# Fitting a helical minibinder to a clostridial FliG domain protein

A surface that mixes hydrocarbon, charge and exposed backbone poses a problem of matching: a binder must cover the nonpolar patches while leaving the neighbouring polar groups a partner or access to water. The surface here belonged to a Clostridium protein containing a flagellar motor switch protein FliG C-terminal domain, and the sequence used may represent only one domain. The binder had 66 residues, with two helices joined by a loop.

Target sequence: MVRVYTYIFIYMNWVYGGIFMNLTFFVSLLSEELRTKYYEEIIRNGQVTEELWKKISYYLEKTYKEILSVEEQIIELLRNLEDVEKSRLMMTIQENDIYLFNKISTKLFSFEDIISINRERVKTVLCKLDMNTLCKATLGSSPRVIYYIQNIFPDIDFVEVRRKLGSVQLDEILQAQDKIIMEINNK

Starting binder: NEELIRAKREAEEAFAEYLDFQLAVGDEDTPEVDEEAYKLFKKFQEAMLKYKKALREEKRRQRRRQ

Predicted complex (target, then binder):
């Protein structure tokens, strides 16, 4: 069986070249006992012995094998990284595995990020939506995103459309935003 | 899962507060309205992050049982 978790650890150490950032995330996955042993061997030898590495690999495989896919593990890592480090990892993933990059990007892209996309591309996607879906998506967005969308569609009275919608549940908002995100990423 | 239910309820309450504010102010865009809108949105966003985290943890628990 391929050791997916060991690959993620090696990949992270290679990509960042900075042990402290990778070390913080890596040690957060370990039991207290293994974390302590890891630090002791790094201090004593400057590296982890093969025996300890096998125990760590087995622990990670056992603990995370059944509950996370490779994509989910990388997404969890990305959520714990600071913006600069996150951007570097995303660029490296894009350069080495465009399929994985597209899957991860879709799951990490939030509706708030649409202001960073080409305005004409956003307009093209949004023009195809029914008015209720568009309005629902704006109800769960920041004032900045609302303003951005209003500037794309100055002839739409969003206040009036919202009033006509009536009571809107949170799940409806999330579904509308997810639909838009999917359409943006589809092209 | 009581944490997931509580987190969802808190997100729904924060959303309702933000929605009610949006309806009350309409298209008014004074600095005071903008500041309050961002405050309410941030509260809603924080509640949503907690809810999404709880949802991911529940999915992990369910996969372990299988």
């Amino acid at each position: 069986m391929v050791r997916v978790y060991t690959y993620i650890f090696i990949y992270m150490n290679w990509v960042y070249g900075g042990i402290f950032m990778n070390l913080t995330f890596f040690v957060s996955l370990l039991s207290e006992e293994l974390r302590t042993k890891y630090y002791e061997e790094i201090i004593r030898n400057g590296q982890v012995t093969e025996e300890l590495w096998k125990k760590i690999s087995y622990y990670l495989e056992k603990t995370y094998k059944e509950i996370l896919s490779v994509e989910e593990q990388i997404i969890e890592l990305l959520r714990n990284l600071e913006d600069v480090e996150k951007s570097r990892l995303m660029m490296t993933i894009q350069e080495n595995d465009i399929y994985l990059f597209n899957k991860i990007s879709t799951k990490l892209f939030s509706f708030e990020d649409i202001i960073s996309i080409n305005r004409e591309r956003v307009k093209t996607v949004l023009c195809k939506l029914d008015m209720n879906t568009l309005c629902k998506a704006t109800l769960g967005s920041s004032p900045r995103v609302i303003y951005y969308i209003q500037n794309i569609f100055p002839d739409i009275d969003f206040v009036e459309v919202r009033r006509k919608l009536g009571s809107v549940q949170l799940d409806e908002i999330l579904q509308a935003q997810d639909k838009i995100i999917m359409e943006i990423n589809n092209k | 899962n009581e944490e997931l239910i509580r987190a969802k309820r808190e997100a729904e309450e924060a959303f309702a507060e933000y929605l009610d504010f949006q309806l009350a102010v309409g298209d008014e865009d004074t600095p005071e309205v903008d500041e309050e809108a961002y405050k309410l949105f941030k509260k809603f966003q924080e509640a949503m992050l907690k809810y999404k985290k709880a949802l991911r943890e529940e999915k992990r628990r369910q996969r372990r049982r299988q």

All structures and binding effects described here were computed, not measured. A script chose the replacements, and each variant was built on the running best and compared with it. Residues belong to the binder unless identified as the target's.

## 1. Gln22Met

Gln22, in the first helix, hydrogen-bonded to the backbone of target Leu139. Replacing it with methionine was a probable impairment of binding. Met22 only grazed target Ile146. Losing the polar contact may have mattered in this background, although one comparison could not show that it was required.

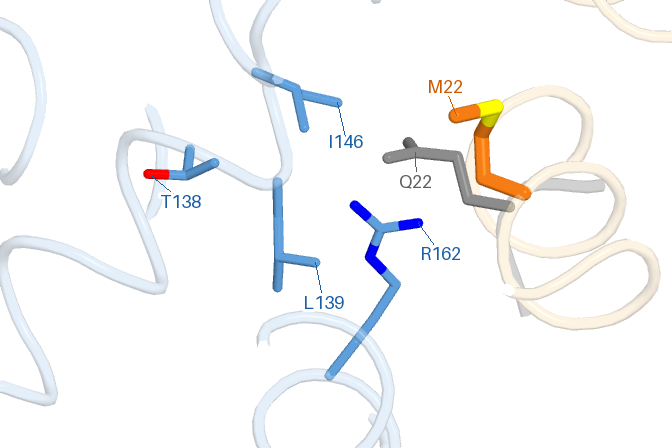
Gln22Met near target Leu139, Ile146 and Arg162, with the old side chain gray, the new one orange and target residues blue. Throughout, dashed lines are the polar contacts of just the one model drawn; the text counts only contacts that most of the models share.

## 2. Ala11Pro and Phe15Gly

In the first helix, Ala11 brushed target Leu170, while Phe15 lay against target Leu139, Leu170 and Ile173. Together, Ala11Pro and Phe15Gly probably impaired binding severely. Pro11 rested on target Leu170, but Gly15 made no lasting contact. Removing the ring presumably uncovered the hydrophobic patch, and both proline and glycine tend to destabilize helices, so either replacement could have contributed.

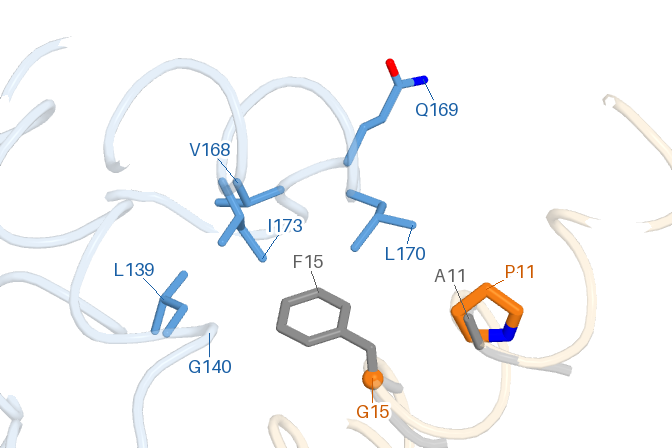
Phe15Gly and Ala11Pro beside target Leu139, Leu170 and Ile173.

## 3. Asp34Ser

Asp34, in the second helix, made glancing contact with target Pro143. The Asp34Ser variant looked, in prediction, like neither a better nor a worse binder than the running best. Serine had no steady partner, suggesting that the original contact contributed little.

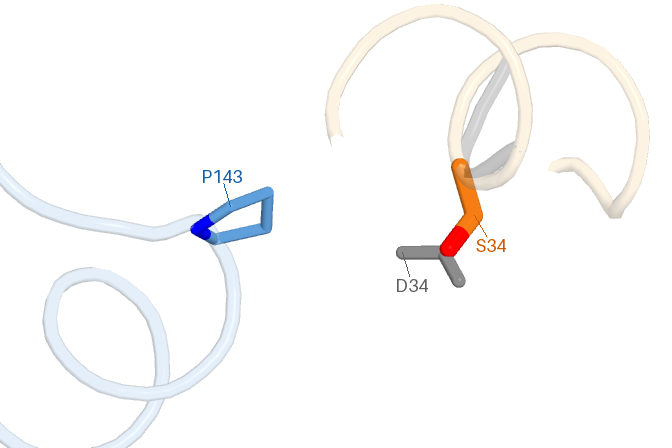
Asp34Ser near target Pro143.

## 4. Asp27His and Glu46Lys

Asp27, in the loop, rested on target Val159, whereas Glu46, in the second helix, had no steady target contact. Asp27His with Glu46Lys was a probable improvement, and this variant became the running best. His27 kept the valine contact and hydrogen-bonded to target Asp157. Exchanging a carboxylate for a hydrogen-bond donor beside an acid was a plausible benefit. Lys46 found no partner, but its charge reversal was never tested separately, so the credit remained shared.

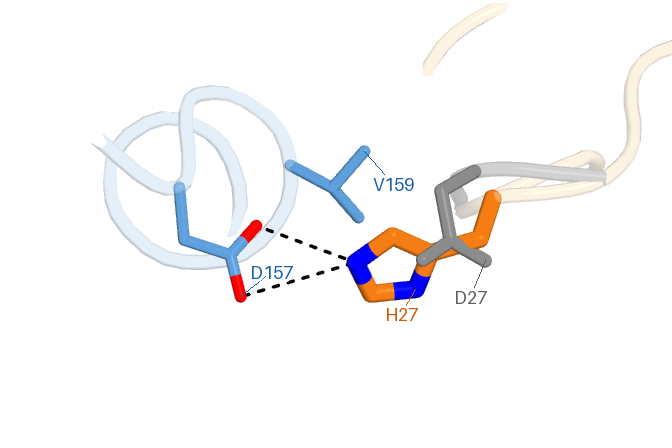
Asp27His with target Asp157 and Val159.

## 5. Arg56Trp

Arg56, in the second helix, lay against the like-charged target Arg79. Arg56Trp probably impaired binding. Trp56 settled against target Glu76 and Leu49 reached target Asn80, while the salt bridge from Arg60 to target Glu76 disappeared. An indole may have suited this charged region poorly, even though it removed a possible repulsion.

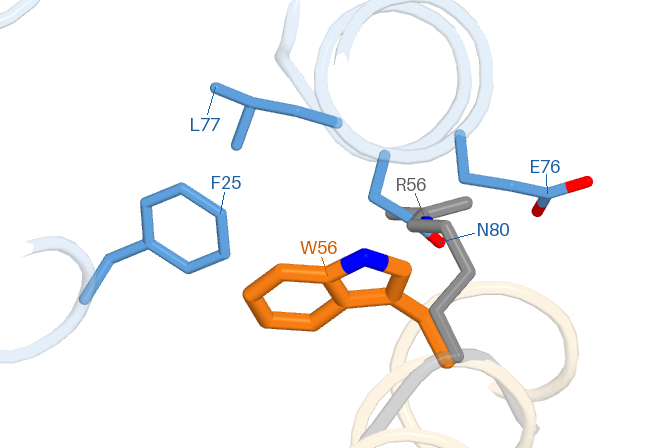
Arg56Trp near target Glu76, Leu77 and Asn80, with the old binder laid onto the new pose.

## 6. Glu57Asn

Glu57, also in the second helix, had no persistent contact with the target. The Glu57Asn variant was predicted to bind about as well as the running best. Asparagine made no contact either, as would be expected of a position outside the interface.

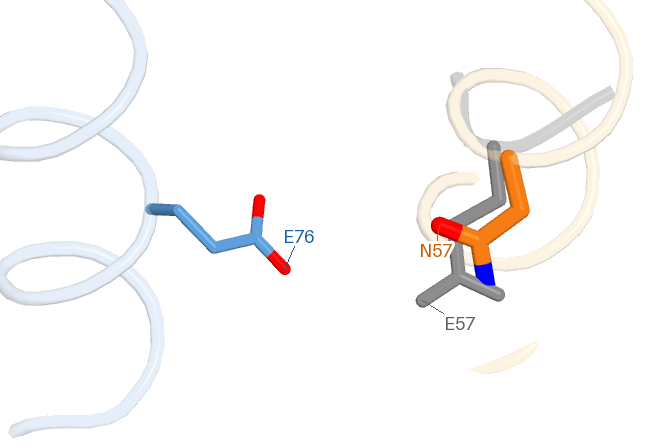
Glu57Asn with target Glu76.

## 7. Gln22Ile

In the running best, Gln22 both lay against target Leu139 and hydrogen-bonded to its backbone. Gln22Ile brought a large predicted impairment. Ile22 scarcely reached target Arg162, Phe41 lost contact with target Pro143, and the Arg60 salt bridge opened. Isoleucine branches close to the backbone and may have fitted here less easily than a flexible side chain.

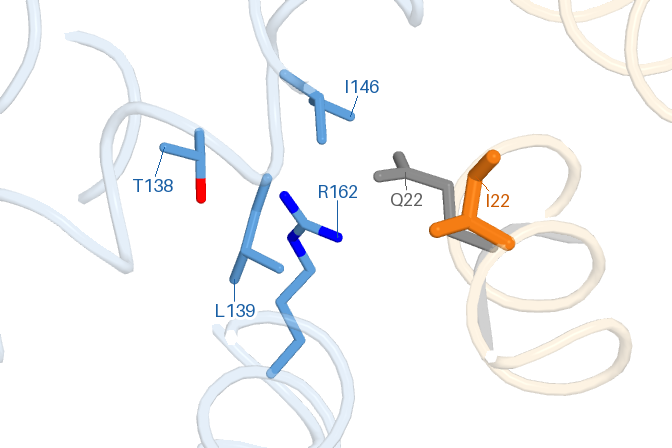
Gln22Ile among target Leu139, Ile146 and Arg162.

## 8. Gln22Met with His27 and Lys46 present

Methionine again replaced Gln22 and its contacts with target Leu139, now in the background carrying His27 and Lys46. This time it probably made no difference to binding. Met22 again only grazed target Ile146. Leu19 left target Leu139 and the contacts of Phe41 with target Pro143 and Arg60 with target Glu76 lapsed, but Leu23 reached target Arg163, His27 leaned on target Asp157, and Tyr51 hydrogen-bonded to target Asp171. These gains may have offset the losses; the glutamine's hydrogen bond appeared dispensable here.

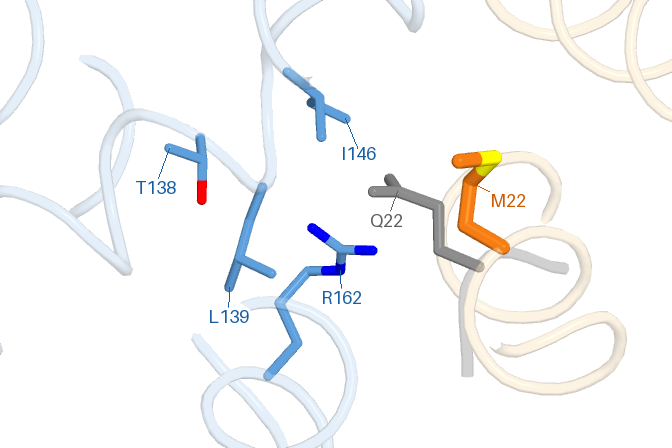
Gln22Met among target Leu139, Ile146 and Arg162.

## 9. Phe41Lys

Phe41, in the second helix, covered target Glu112, Ser141, Ser142 and Pro143. The Phe41Lys variant looked like a far worse binder than the running best in the calculations. No reliable pose emerged, so new contacts could not be assigned. Lysine might have been expected to pair with the glutamate, but the broad ring was probably needed to seat the binder.

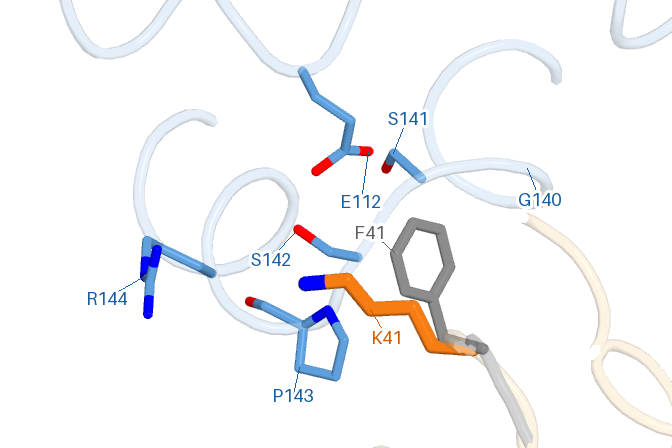
Phe41Lys laid onto the earlier design's pose, near target Glu112, Ser141, Ser142 and Pro143.

## 10. Gly26Met and Arg63Lys

Gly26, in the loop, brushed target Val159, and Arg63, late in the second helix, brushed target Glu72. Gly26Met with Arg63Lys was a probable impairment. Met26 lay against the valine and Lys63 had no steady partner, while His27 lost its hydrogen bond and Phe15 left target Leu139. The loop may have needed glycine's conformational freedom, although the two replacements were not separated.

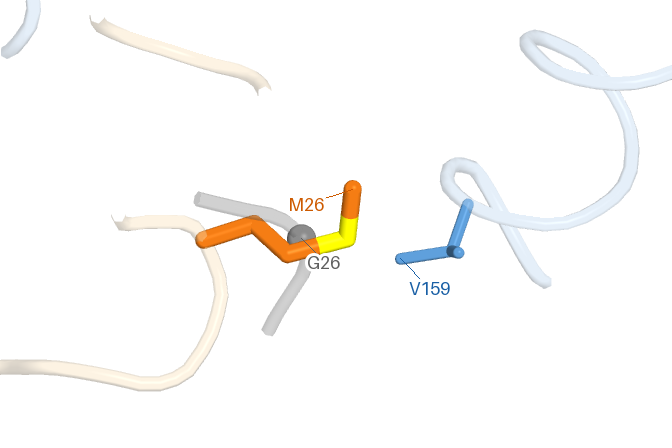
Gly26Met beside target Val159.

## 11. Tyr18Asn and Tyr38Phe

Tyr18, in the first helix, hydrogen-bonded to the backbone of target Ser141, and Tyr38, in the second, lightly touched target Pro143. Together, Tyr18Asn and Tyr38Phe probably weakened binding. Phe38 sat more fully on the proline and Leu23 reached target Arg163, but Asn18 only skimmed target Leu139. Asparagine was presumably too short to reach the tyrosine's partner, though a cost from Tyr38Phe could not be excluded.

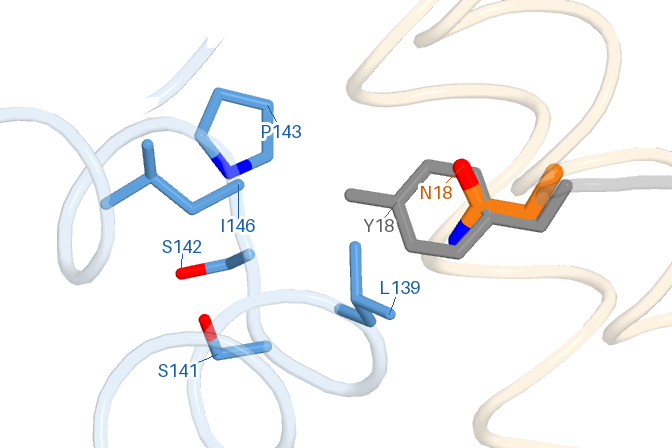
Tyr18Asn near target Leu139, Ser141 and Pro143.

## 12. Phe15Tyr and Gln22Met

Phe15 covered target Leu139, Leu170 and Ile173, and Gln22 engaged target Leu139. The variant carrying Phe15Tyr and Gln22Met was predicted to bind neither better nor worse than the running best. Tyr15 retained only target Ile173, while Met22 and Leu19 lay against target Arg162. Packing was lost at Phe41 and Met48 and gained at Leu23 and His27, suggesting a redistribution of contacts with little net effect.

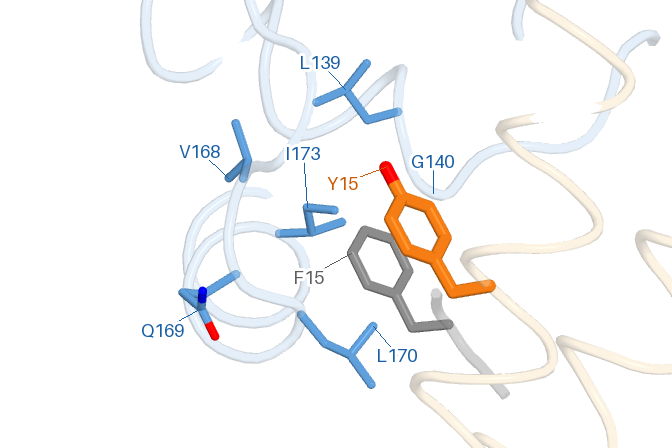
Phe15Tyr beside target Leu139, Leu170 and Ile173.

## 13. Leu19Asn

Leu19, in the first helix, rested on target Leu139. Leu19Asn was a probable improvement and became the running best, keeping His27 and Lys46. Asn19 lay against target Arg162 and hydrogen-bonded to it, probably because an amide oxygen offers a guanidinium group the acceptor that leucine lacks. Gln22 also met that arginine, Leu23 reached target Arg163, and Tyr51 hydrogen-bonded to target Asp171. The predicted gain came despite Gln22 losing its backbone hydrogen bond and Met48 leaving target Leu170.

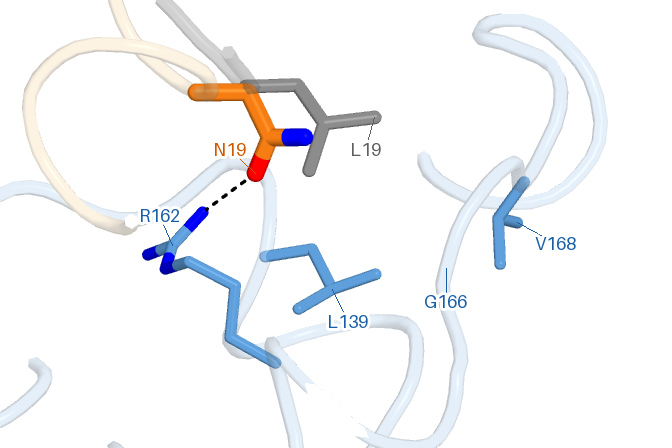
Leu19Asn with target Leu139 and Arg162.

## 14. Ala11Leu and Leu23Tyr

In the first helix, Ala11 grazed target Leu170, and Leu23 lay across target Arg162 and Arg163. Ala11Leu with Leu23Tyr probably impaired binding greatly. Leu11 pressed on target Leu170, and Tyr23 retained only target Arg163. Lys8 lost its salt bridge to target Asp171, Glu12 left target Leu170, and Phe15 left target Leu139. Added bulk at either position may have displaced the helix.

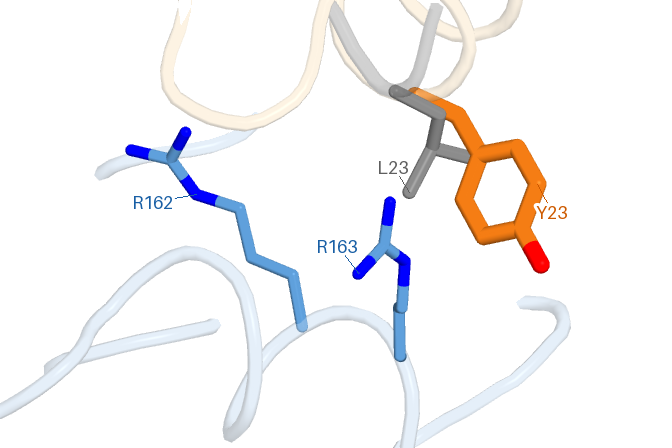
Leu23Tyr beside target Arg162 and Arg163.

## 15. Lys52Gly and Arg60Gln

In the second helix, Lys52 rested on target Leu174, and Arg60 formed a salt bridge with target Glu76. The variant with Lys52Gly and Arg60Gln looked like a worse binder than the running best in prediction. Neither new residue held a contact, and Tyr51 lost both target Asp171 and Leu174. Glycine may have loosened the helix and uncovered the leucine, but its effect could not be separated from the lost charge at position 60.

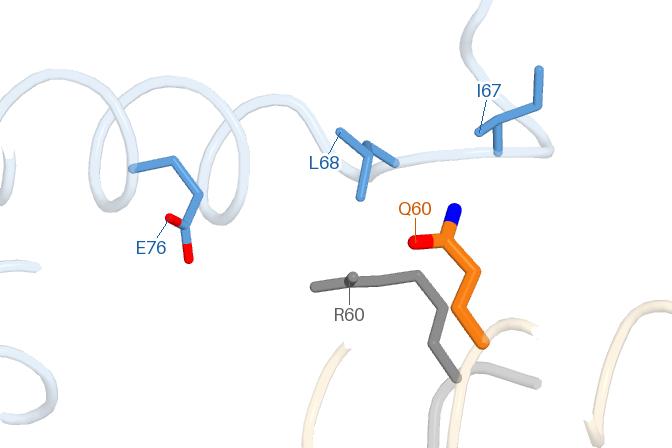
Arg60Gln near target Ile67, Leu68 and Glu76.

## 16. Arg64Leu

Arg64, near the binder's C-terminus, lay against target Ile67. Arg64Leu was a probable wash. Leu64 met target Glu66 instead, and the Arg60 salt bridge was lost, suggesting that these peripheral contacts carried little weight.

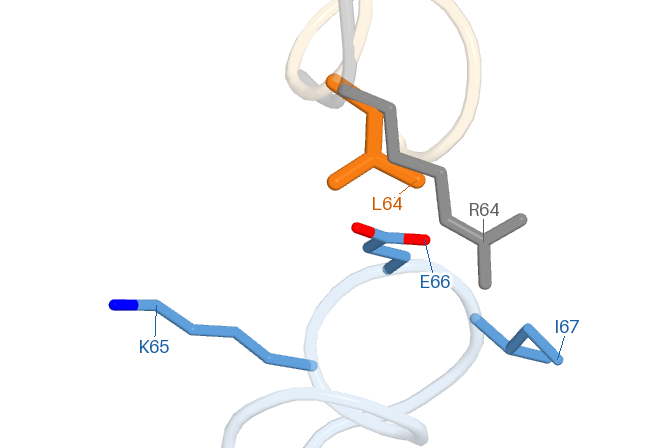
Arg64Leu near target Glu66 and Ile67.

## 17. Phe15Tyr

Phe15 now rested on target Leu139 and Ile173. Phe15Tyr alone probably made no difference to binding. Tyr15 preserved both contacts, while Tyr51 leaned on target Asp171 and Arg64 paired with target Glu66. The shared aromatic ring apparently did the work, and the hydroxyl was tolerated.

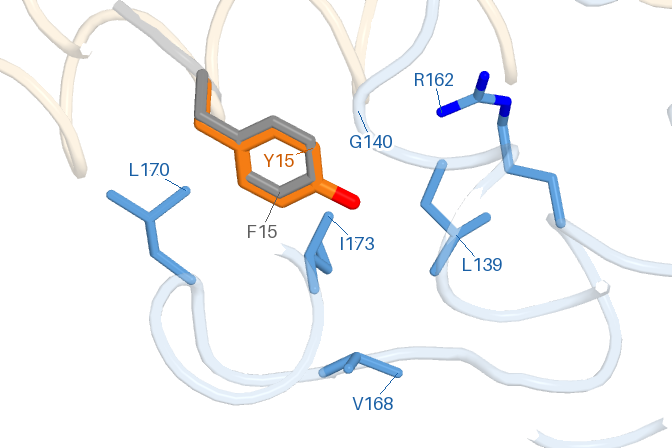
Phe15Tyr among target Leu139, Arg162, Leu170 and Ile173.

## The resulting design

The best design overall was variant 13, carrying Leu19Asn, Asp27His and Glu46Lys. Its interface was modelled with confidence, and it was predicted to bind far better than the starting design.

Final binder: NEELIRAKREAEEAFAEYNDFQLAVGHEDTPEVDEEAYKLFKKFQKAMLKYKKALREEKRRQRRRQ

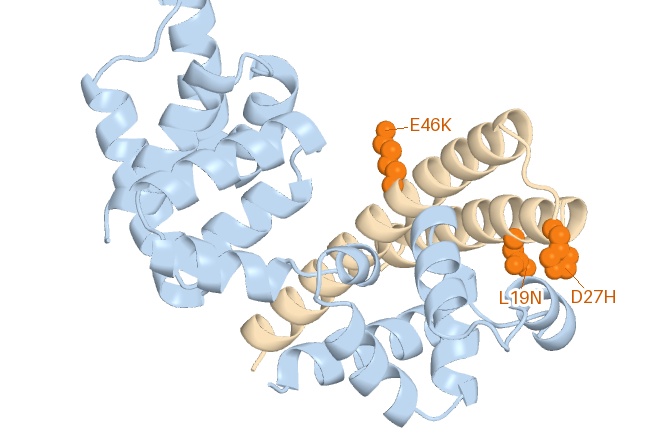
The whole final complex, with the target pale blue, the binder pale orange and the side chains that differ from the start as orange spheres.

## What the target asked of a binder

The predictions favored an aromatic core. Phe41 covered target Glu112, Ser141 and Ser142, and position 15 accepted phenylalanine or tyrosine against target Leu139 and Ile173. Phe44, Met48, Tyr51 and Lys52 covered target Leu170 and Leu174 between them, although none was tested alone.

Around that core, the models favored matched polar groups. The clearest case was a small hydrogen-bond acceptor, Asn19, facing target Arg162. His27 beside target Asp157 and Tyr18 reaching the backbone of target Ser141 had support only from paired replacements. Lys8 and Tyr51 engaged target Asp171, and Arg56 and Arg60 faced target Glu76, though the Arg60 bridge could lapse without predicted cost. Position 22 suited glutamine and sometimes tolerated methionine, while positions 34, 57 and 64 were indifferent to the replacements tried.

The predictions argued against lysine at 41, isoleucine at 22 and tryptophan at 56. Less certainly, because these changes came in pairs, they discouraged proline or glycine in the contacting helices and added bulk at 11, 23 or 26.